Target, a winged helix-turn-helix domain-containing protein from Xanthomonadaceae: MPRKHQTEKLLTALRQRPMTAAEIWRELSIARASARVYDLRAAGYDIRSQEITVRNQDGEPCRVARYSLGSAQQSLIPSHPGRGVITQ

Starting nanobody, numbered sequentially: EVQLQASGGGLVQAGGSLRLSCAASGRTFSDYDMAWFRQAPGKEREFVTAIATDKVSTSYTDSVKGRFTISRDNAKNTVYLEMNSLKPEDTAVYYCATIRYIGGYFIVDTDGLQYWGQGTQVTVSS

A model of the two together, with the target as the first chain:
Amino acid sequence: MPRKHQTEKLLTALRQRPMTAAEIWRELSIARASARVYDLRAAGYDIRSQEITVRNQDGEPCRVARYSLGSAQQSLIPSHPGRGVITQ
Amino acid sequence: EVQLQASGGGLVQAGGSLRLSCAASGRTFSDYDMAWFRQAPGKEREFVTAIATDKVSTSYTDSVKGRFTISRDNAKNTVYLEMNSLKPEDTAVYYCATIRYIGGYFIVDTDGLQYWGQGTQVTVSS
């Protein structure tokens, strides 16, 4: 899967919900979540990281990143000109 | 989406036992990884234990290991918490919730991605 396609896929998913690297890998088939997050940030997207706690089967806590898109950039709806040009 | 109802709480003396149940309605229960959380008065909600859809992948917080056992019965759409050797510090409202088990880990952070129901009060007297 090309890097540009992975970056677009990740952005689309993050518009819907926050995701950990494991979720990004398992659900989006993106093995290098942090690299794609770097690419999105370099492109100007406000991708936020929050450390959260997960637990393994021994009950041991581990801290992992959960990525989210800043709320100002969520759910942008493009407009199509039918009666004029709309600048976003 | 799923509606969850925890029950089976009550008042018990220290050293006693209780069995909590969490019944699910709505979508198929067997598709969800499940967890128990608890909240004591004036404290933040904390993770207690979890079980994956495979019925064998589990996790327990340290304070309950060896005393609490989680299990599930997918035919009855129910998850159970068997609590033994109860202590006054186990006093709390107990909630069941959906969570995710992925990559060998339970995602126990409570932000935004869980269904959960009304809790059941457990009170352990000394």
């Amino acid at each position: 899967m090309p890097r540009k396609h992975q970056t677009e896929k990740l952005l689309t998913a993050l518009r819907q919900r926050p995701m950990t690297a494991a979720e990004i890998w398992r659900e989006l088939s993106i093995a290098r979540a942090s690299a794609r997050v770097y690419d999105l940030r370099a492109a100007g997207y406000d991708i936020r990281s929050q450390e959260i706690t997960v637990r393994n089967q021994d009950g041991e806590p581990c801290r992992v990143a959960r990525y989210s898109l800043g709320s100002a950039q969520q759910s942008l709806i493009p407009s199509h000109p039918g009666r004029g040009v709309i600048t976003q | 989406e799923v509606q969850l109802q925890a029950s089976g709480g009550g008042l018990v003396q220290a050293g006693g036992s209780l069995r909590l149940s969490c019944a699910a309605s709505g979508r198929t229960f067997s598709d969800y990884d499940m967890a128990w959380f608890r909240q004591a008065p004036g404290k933040e909600r904390e993770f207690v234990t979890a079980i994956a859809t495979d019925k064998v992948s589990t996790s327990y917080t340290d304070s309950v290991k060896g005393r609490f056992t989680i299990s599930r019965d997918n035919a009855k759409n129910t998850v159970y918490l068997e609590m033994n050797s109860l202590k006054p510090e186990d006093t709390a409202v107990y909630y069941c919730a959906t969570i995710r088990y992925i990559g060998g880990y339970f995602i126990v952070d409570t932000d935004g991605l869980q269904y959960w129901g009304q809790g059941t009060q457990v009170t352990v007297s000394s």

All structures and binding outcomes here are computed predictions, not measurements.

## Round 1

Y105W/V108A changes two CDR3 residues: Y105 lies against target V54, R55 and N56, and V108 against T53 and R55. Swapping these in is predicted to leave a far weaker binder than the starting design, which remains the incumbent. No reliable complex emerges. Tryptophan may be too bulky, or alanine too small to cover the target's strand.

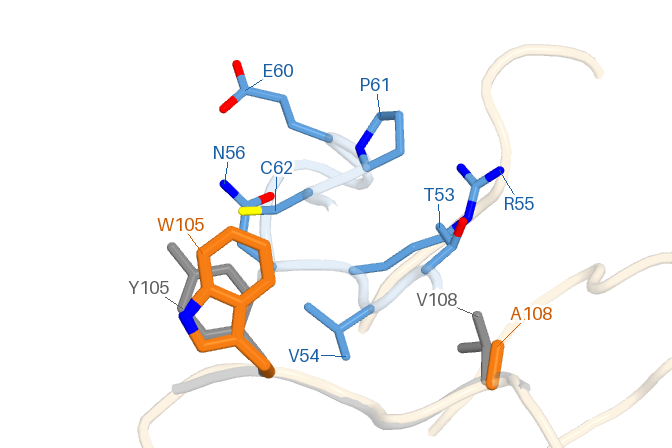
Y105W/V108A overlaid on the earlier pose near target T53 to N56, with old side chains gray, new ones orange and the target blue. Dashes in these pictures mark polar contacts in a single prediction; the description keeps to bonds found in a majority of the models.

## Round 2

V108T/D111S revisits V108 and replaces D111, which forms a salt bridge with target R66. One would expect this variant to bind more tightly, and it becomes the incumbent. T108 still rests on target R55 and hydrogen-bonds to the T53 backbone, as D109 now does too, while S111 hydrogen-bonds to R66. Threonine keeps valine's branched shape and adds a hydroxyl, which plausibly suits an exposed strand edge, though either change could be responsible.

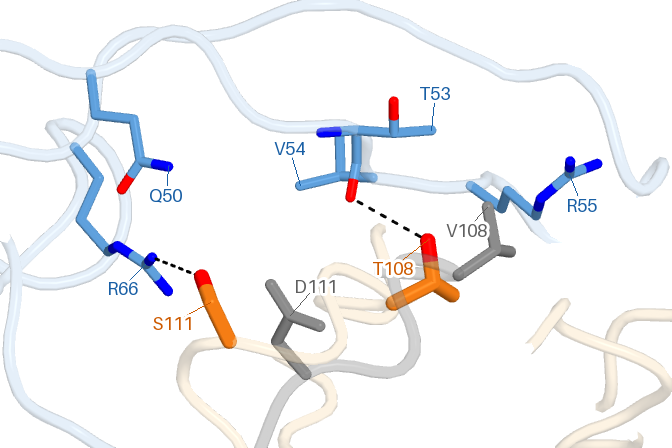
V108T/D111S beside target T53, R55 and R66.

## Round 3

R100N/Y105D replaces CDR3's R100, which sits near target R17 and forms salt bridges with helix residues E23 and E27, along with Y105 on target V54 to N56. My read of the prediction is a large loss in affinity. The binder finds no convincing pose. Asparagine cannot make those salt bridges, and aspartate may be uncomfortable against a valine.

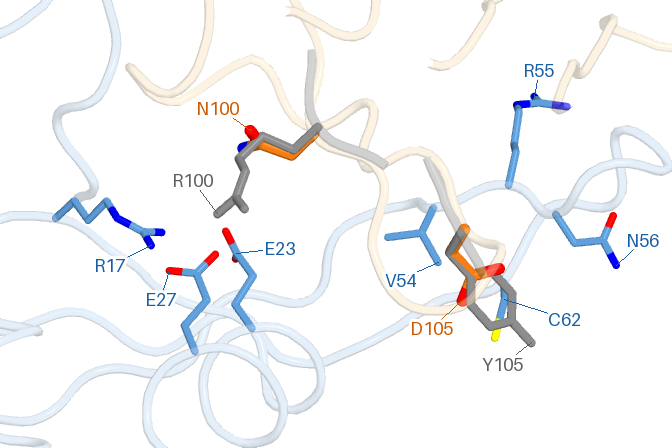
R100N/Y105D overlaid on the earlier pose near target E23, E27 and V54 to N56.

## Round 4

F106Q/L113E alters F106, whose backbone pairs with that of target R55, and L113, which grazes target H80. Computed binding strength shrinks sharply, and the placement becomes uncertain. Glutamine could make the same backbone bond, so the contacts do not explain this. Perhaps the phenyl ring supports the loop's shape.

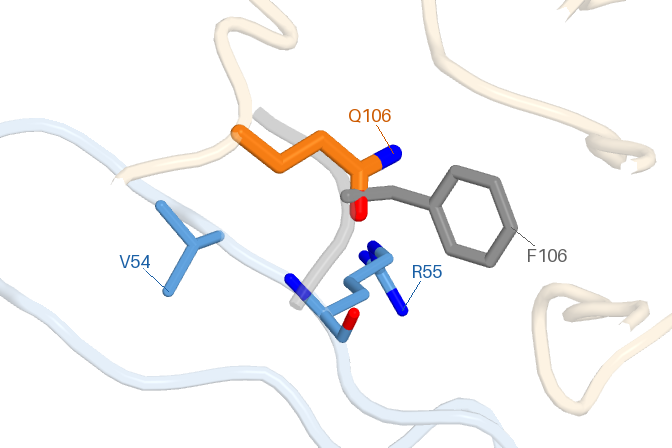
F106Q overlaid on the earlier pose beside target V54 and R55.

## Round 5

G103V/S111L changes G103, which brushes target R26, and S111, the hydrogen-bond partner of target R66. In the model, this variant engages the target far less strongly than the incumbent. V103 gains packing against target A22, W25 and R26, while L111 only skims Q50 and R66. The lost hydrogen bond, or strain from replacing a flexible glycine, may outweigh the added contact.

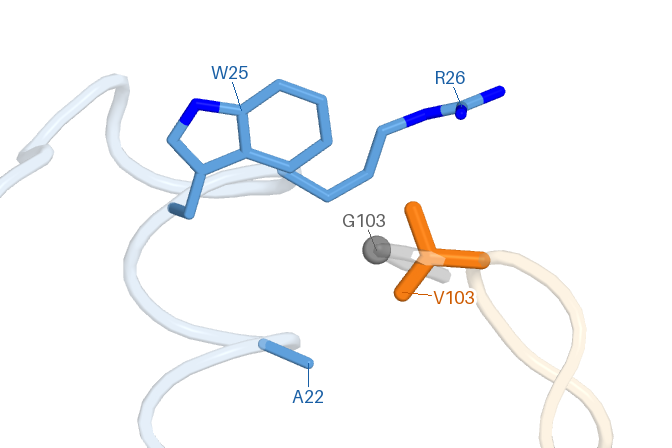
G103V beside target A22, W25 and R26.

## Round 6

I102F/F106N/I107K replaces I102, lying on target E23, R26 and E27; F106, paired with R55; and I107, which touches E23 and V54. In silico, affinity declines steeply. No dependable pose remains, possibly because a ring and a charge fit poorly where two isoleucines sat against the target's helix and strand.

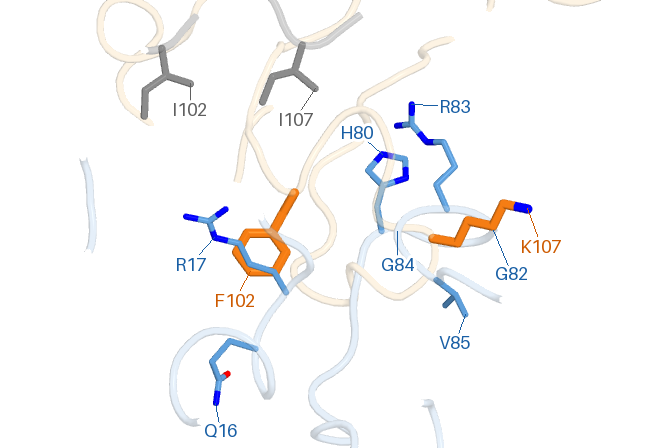
I102F and I107K overlaid on the earlier pose, with target Q16, R17, H80 and G82 to V85.

## Round 7

S59G/F106L/Y115G changes CDR2's S59, hydrogen-bonded to the target N56 backbone, plus F106 beside target R55 and Y115, in faint contact with R83. These swaps are predicted to leave a much weaker binder. The complex is poorly defined. Glycine removes the serine hydroxyl, and leucine may be no substitute for the ring at 106.

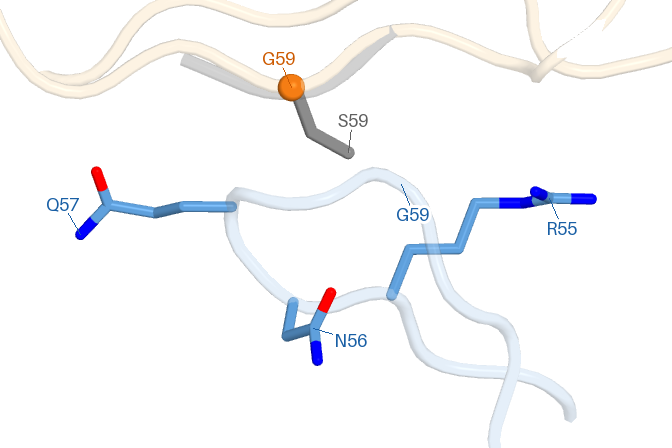
S59G overlaid on the earlier pose near target R55, N56 and Q57.

## Round 8

Y101H/D109F/G112I changes three CDR3 positions. Y101 hydrogen-bonds to target Q57, D109 contacts I52, pairs with T53 and forms a salt bridge with R66, and G112 just reaches R66. One would expect far weaker binding than the incumbent's. There is no trustworthy pose to inspect, but phenylalanine forfeits the salt bridge and histidine may fall short of target Q57.

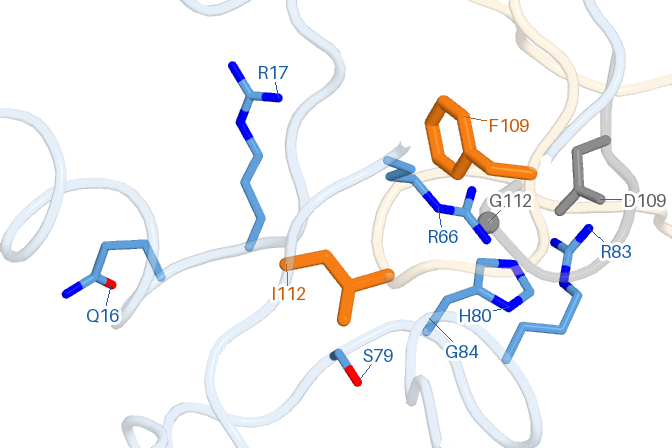
D109F and G112I overlaid on the earlier pose, with target R17, R66, H80 and R83.

## Round 9

Y101R/T108I replaces Y101, the partner of target Q57, and T108, which bonds to the target T53 backbone and leans on R55. I read the prediction as a major loss in affinity, with no settled binding mode. Isoleucine trades a hydroxyl for bulk at the strand edge, while arginine offers a very different shape from tyrosine. Either could matter.

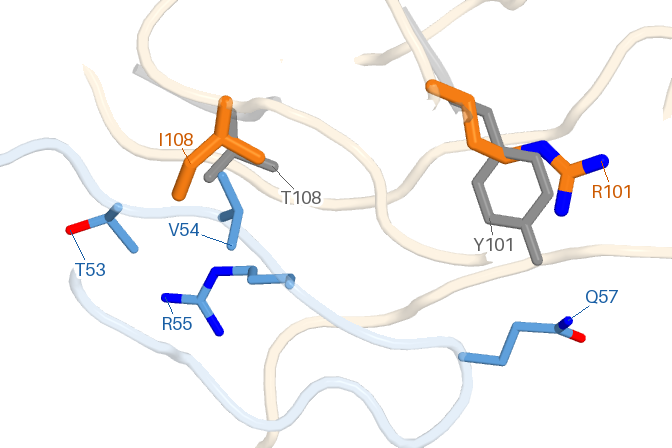
Y101R/T108I overlaid on the earlier pose near target T53 to R55 and Q57.

## Round 10

Y101S/G103S puts serines at Y101, bonded to target Q57, and G103, lightly touching target R26. Predicted binding strength falls a long way, and the pose is unreliable. Serine has a hydroxyl but probably lacks tyrosine's reach, and position 103 may need glycine's backbone freedom.

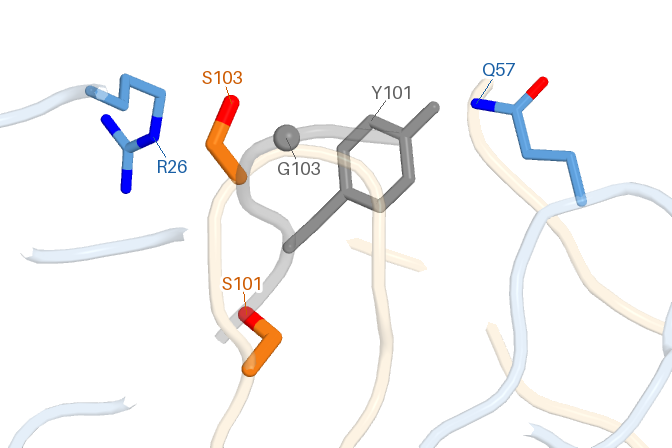
Y101S/G103S with target R26 and Q57.

## Round 11

S57N/I107L/Y115T changes CDR2's S57 and CDR3's Y115, which graze target Q57 and R83 respectively, and I107, seated on target E23 and V54. The modelled variant engages much less strongly, without a credible pose. Leucine's different branching might spoil the fit at 107, but the contacts offer no firm explanation.

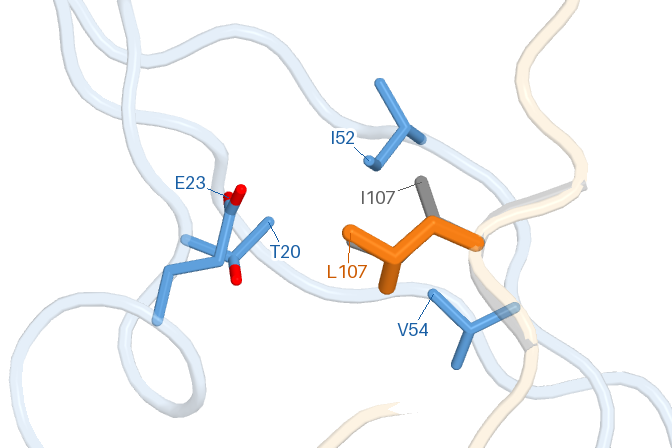
I107L among target T20, E23, I52 and V54.

## Round 12

I102V/T110P/G112V trims I102, which rests on target E23, R26 and E27, and replaces T110, with no lasting target contact, and G112, at the fringe of target R66. In silico, affinity improves, making this the incumbent.

V102 keeps target E23 and R26, V112 packs against I52 and R66, and P110 stays clear of the target. D109 draws closer to target T53 and switches its salt bridge from R66 to R63, while S111 loses its bond to R66. The added packing and a proline-stiffened loop are both plausible contributors.

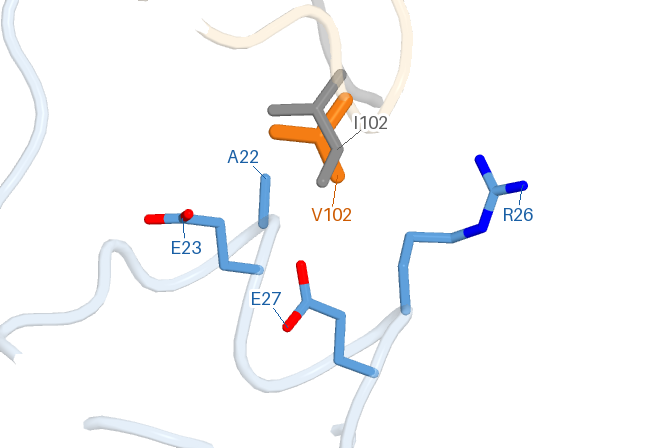
I102V against target A22, E23, R26 and E27.

## Round 13

S57T/Y105F/D109T changes S57, skimming target Q57; Y105, on V54 to N56; and D109, which holds I52, T53 and R63. Swapping these in is predicted to leave a weaker binder. T57 now packs against target Q57, and F105 keeps the tyrosine's neighbours. T109 retains the backbone bonds to target T53 but loses the R63 salt bridge, and S111 loses a hydrogen bond to Q50. Those polar losses are the likeliest cause.

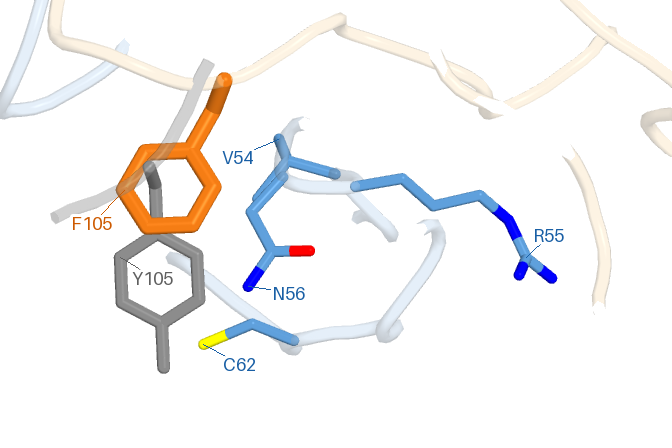
Y105F beside target V54, R55 and N56.

## Round 14

Y101S/F106Y again alters the residues bonded to target Q57 and the R55 backbone. One would expect this variant to bind far more weakly than the incumbent. No stable placement is found. Since Y101S appeared in an earlier large loss, I cannot conclude that the added hydroxyl at 106 is harmful.

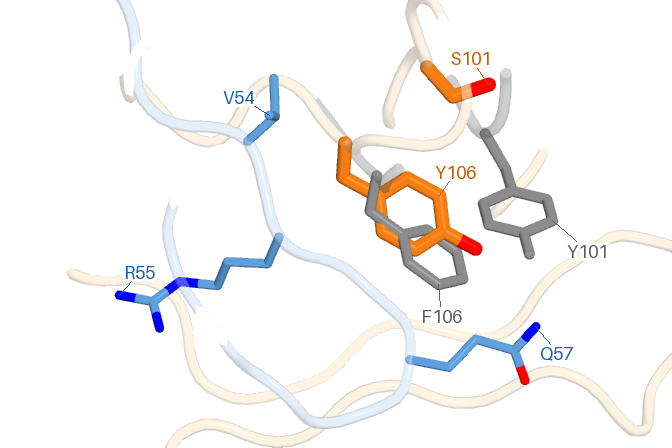
Y101S/F106Y overlaid on the earlier pose near target V54, R55 and Q57.

## Round 15

Y105N/L113I replaces the ring covering target V54 to N56, and L113, which now has no consistent target contact. My read of the prediction is a gain in affinity, and both changes join the incumbent. N105 keeps the packing on target V54 and R55 and adds a hydrogen bond to the N56 backbone. A short, neutral amide seems well matched to this strand, although I113, still off the target, could help indirectly.

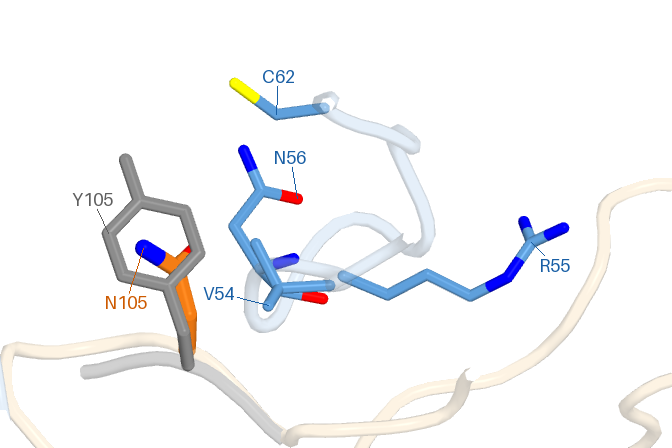
Y105N beside target V54, R55 and N56.

## Round 16

G103D/G104T/D109Y replaces two glycines, G103 grazing target A22 and R26 and G104 grazing R55 to Q57, plus D109, anchored on T53 and R63. Computed binding strength drops heavily, leaving no well-defined complex. The glycines probably let CDR3 turn tightly, and tyrosine cannot replace the salt bridge.

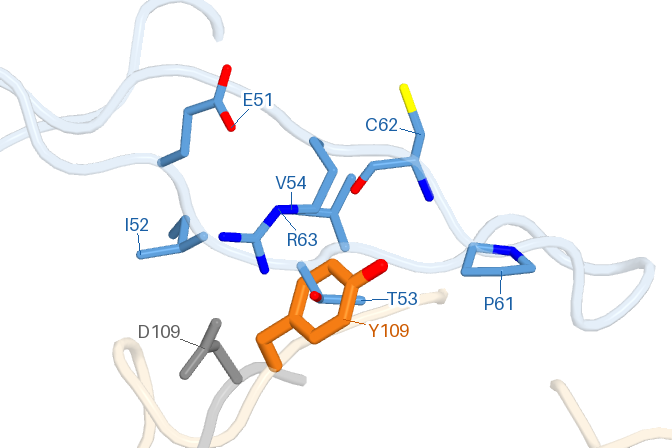
D109Y overlaid on the earlier pose near target I52, T53 and R63.

## Round 17

R100Q/N105Q/V112I changes R100, paired with target E23 and E27; N105, lying on V54 and R55 and bonded to N56; and V112, on I52 and R66. The variant is predicted to engage far less strongly. Q100 hardly reaches target E23, Q105 retains only V54, and I112 keeps valine's contacts. The missing salt bridges and backbone hydrogen bond probably explain the decline.

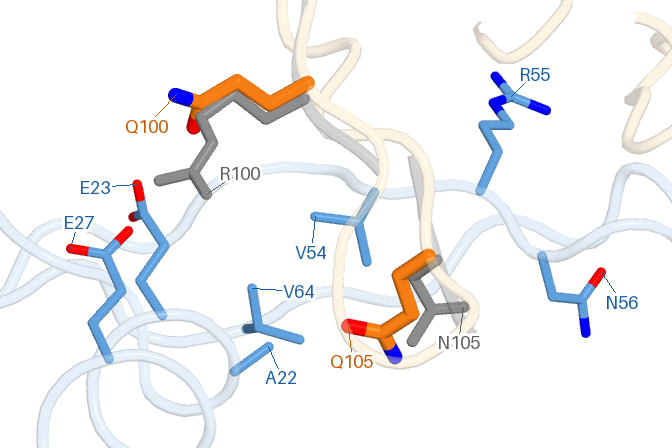
R100Q and N105Q near target E23, E27 and V54 to N56.

## Round 18

T58Y/R100L/Y101S changes CDR2's T58, in slight contact with target Q57; R100, paired with E23 and E27; and Y101, which both bonds to and packs against Q57. In silico, affinity declines severely, and the pose is unresolved. Removing anchors to both the target's helix and its Q57 loop is a likely reason.

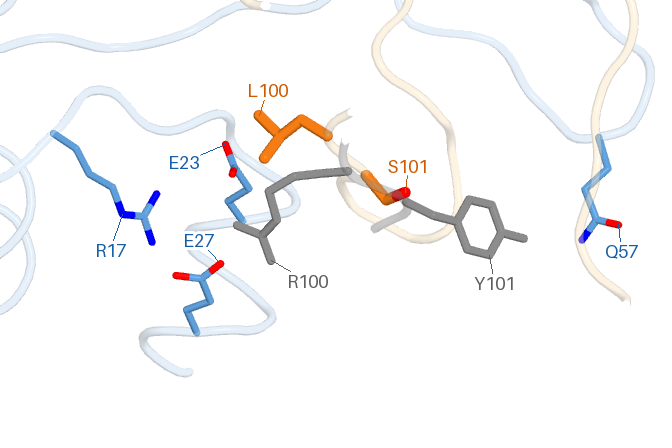
R100L and Y101S overlaid on the earlier pose near target E23, E27 and Q57.

## What this target wants

The best design comes from round 15 and carries I102V/Y105N/V108T/T110P/D111S/G112V/L113I. It is predicted to bind far better than the start, with a confidently modelled interface.

Its sequence: EVQLQASGGGLVQAGGSLRLSCAASGRTFSDYDMAWFRQAPGKEREFVTAIATDKVSTSYTDSVKGRFTISRDNAKNTVYLEMNSLKPEDTAVYYCATIRYVGGNFITDPSVIQYWGQGTQVTVSS

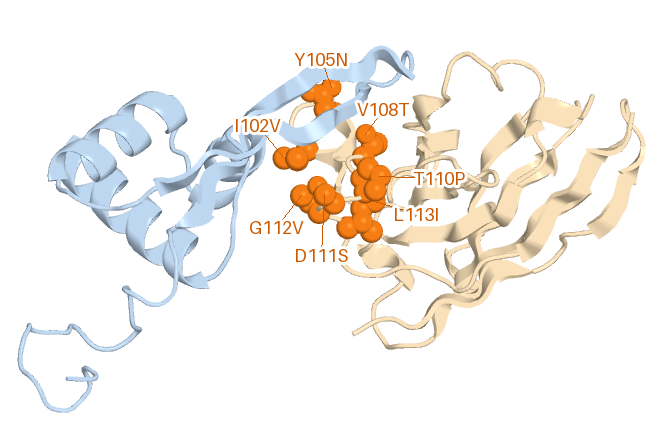
The final complex, with the target pale blue, the binder pale orange and changed side chains as orange spheres.

The predictions favor a CDR3 that runs along the target's I52 to N56 strand and satisfies its backbone. That means a short amide at 105, F106 paired with target R55, I107 against V54, and T108 and D109 bonded to T53. Charge matters on either side, apparently, with arginine at 100 for target E23 and E27 and aspartate at 109 for R63.

They also favor compact hydrophobic residues at 102, against the target helix, and 112, against I52 and R66, with a small polar residue at 111 for Q50. Y101 holds target Q57, while S59 and framework K65 bond to the backbones of target N56 and D58, and framework F47 rests on R55.

The things to avoid are removing those two charges, replacing Y101, F106 or I107, adding side chains at G103 and G104, and putting larger residues at 108 or 109. Every round combined changes, so these preferences are inferred and none is established for a single substitution.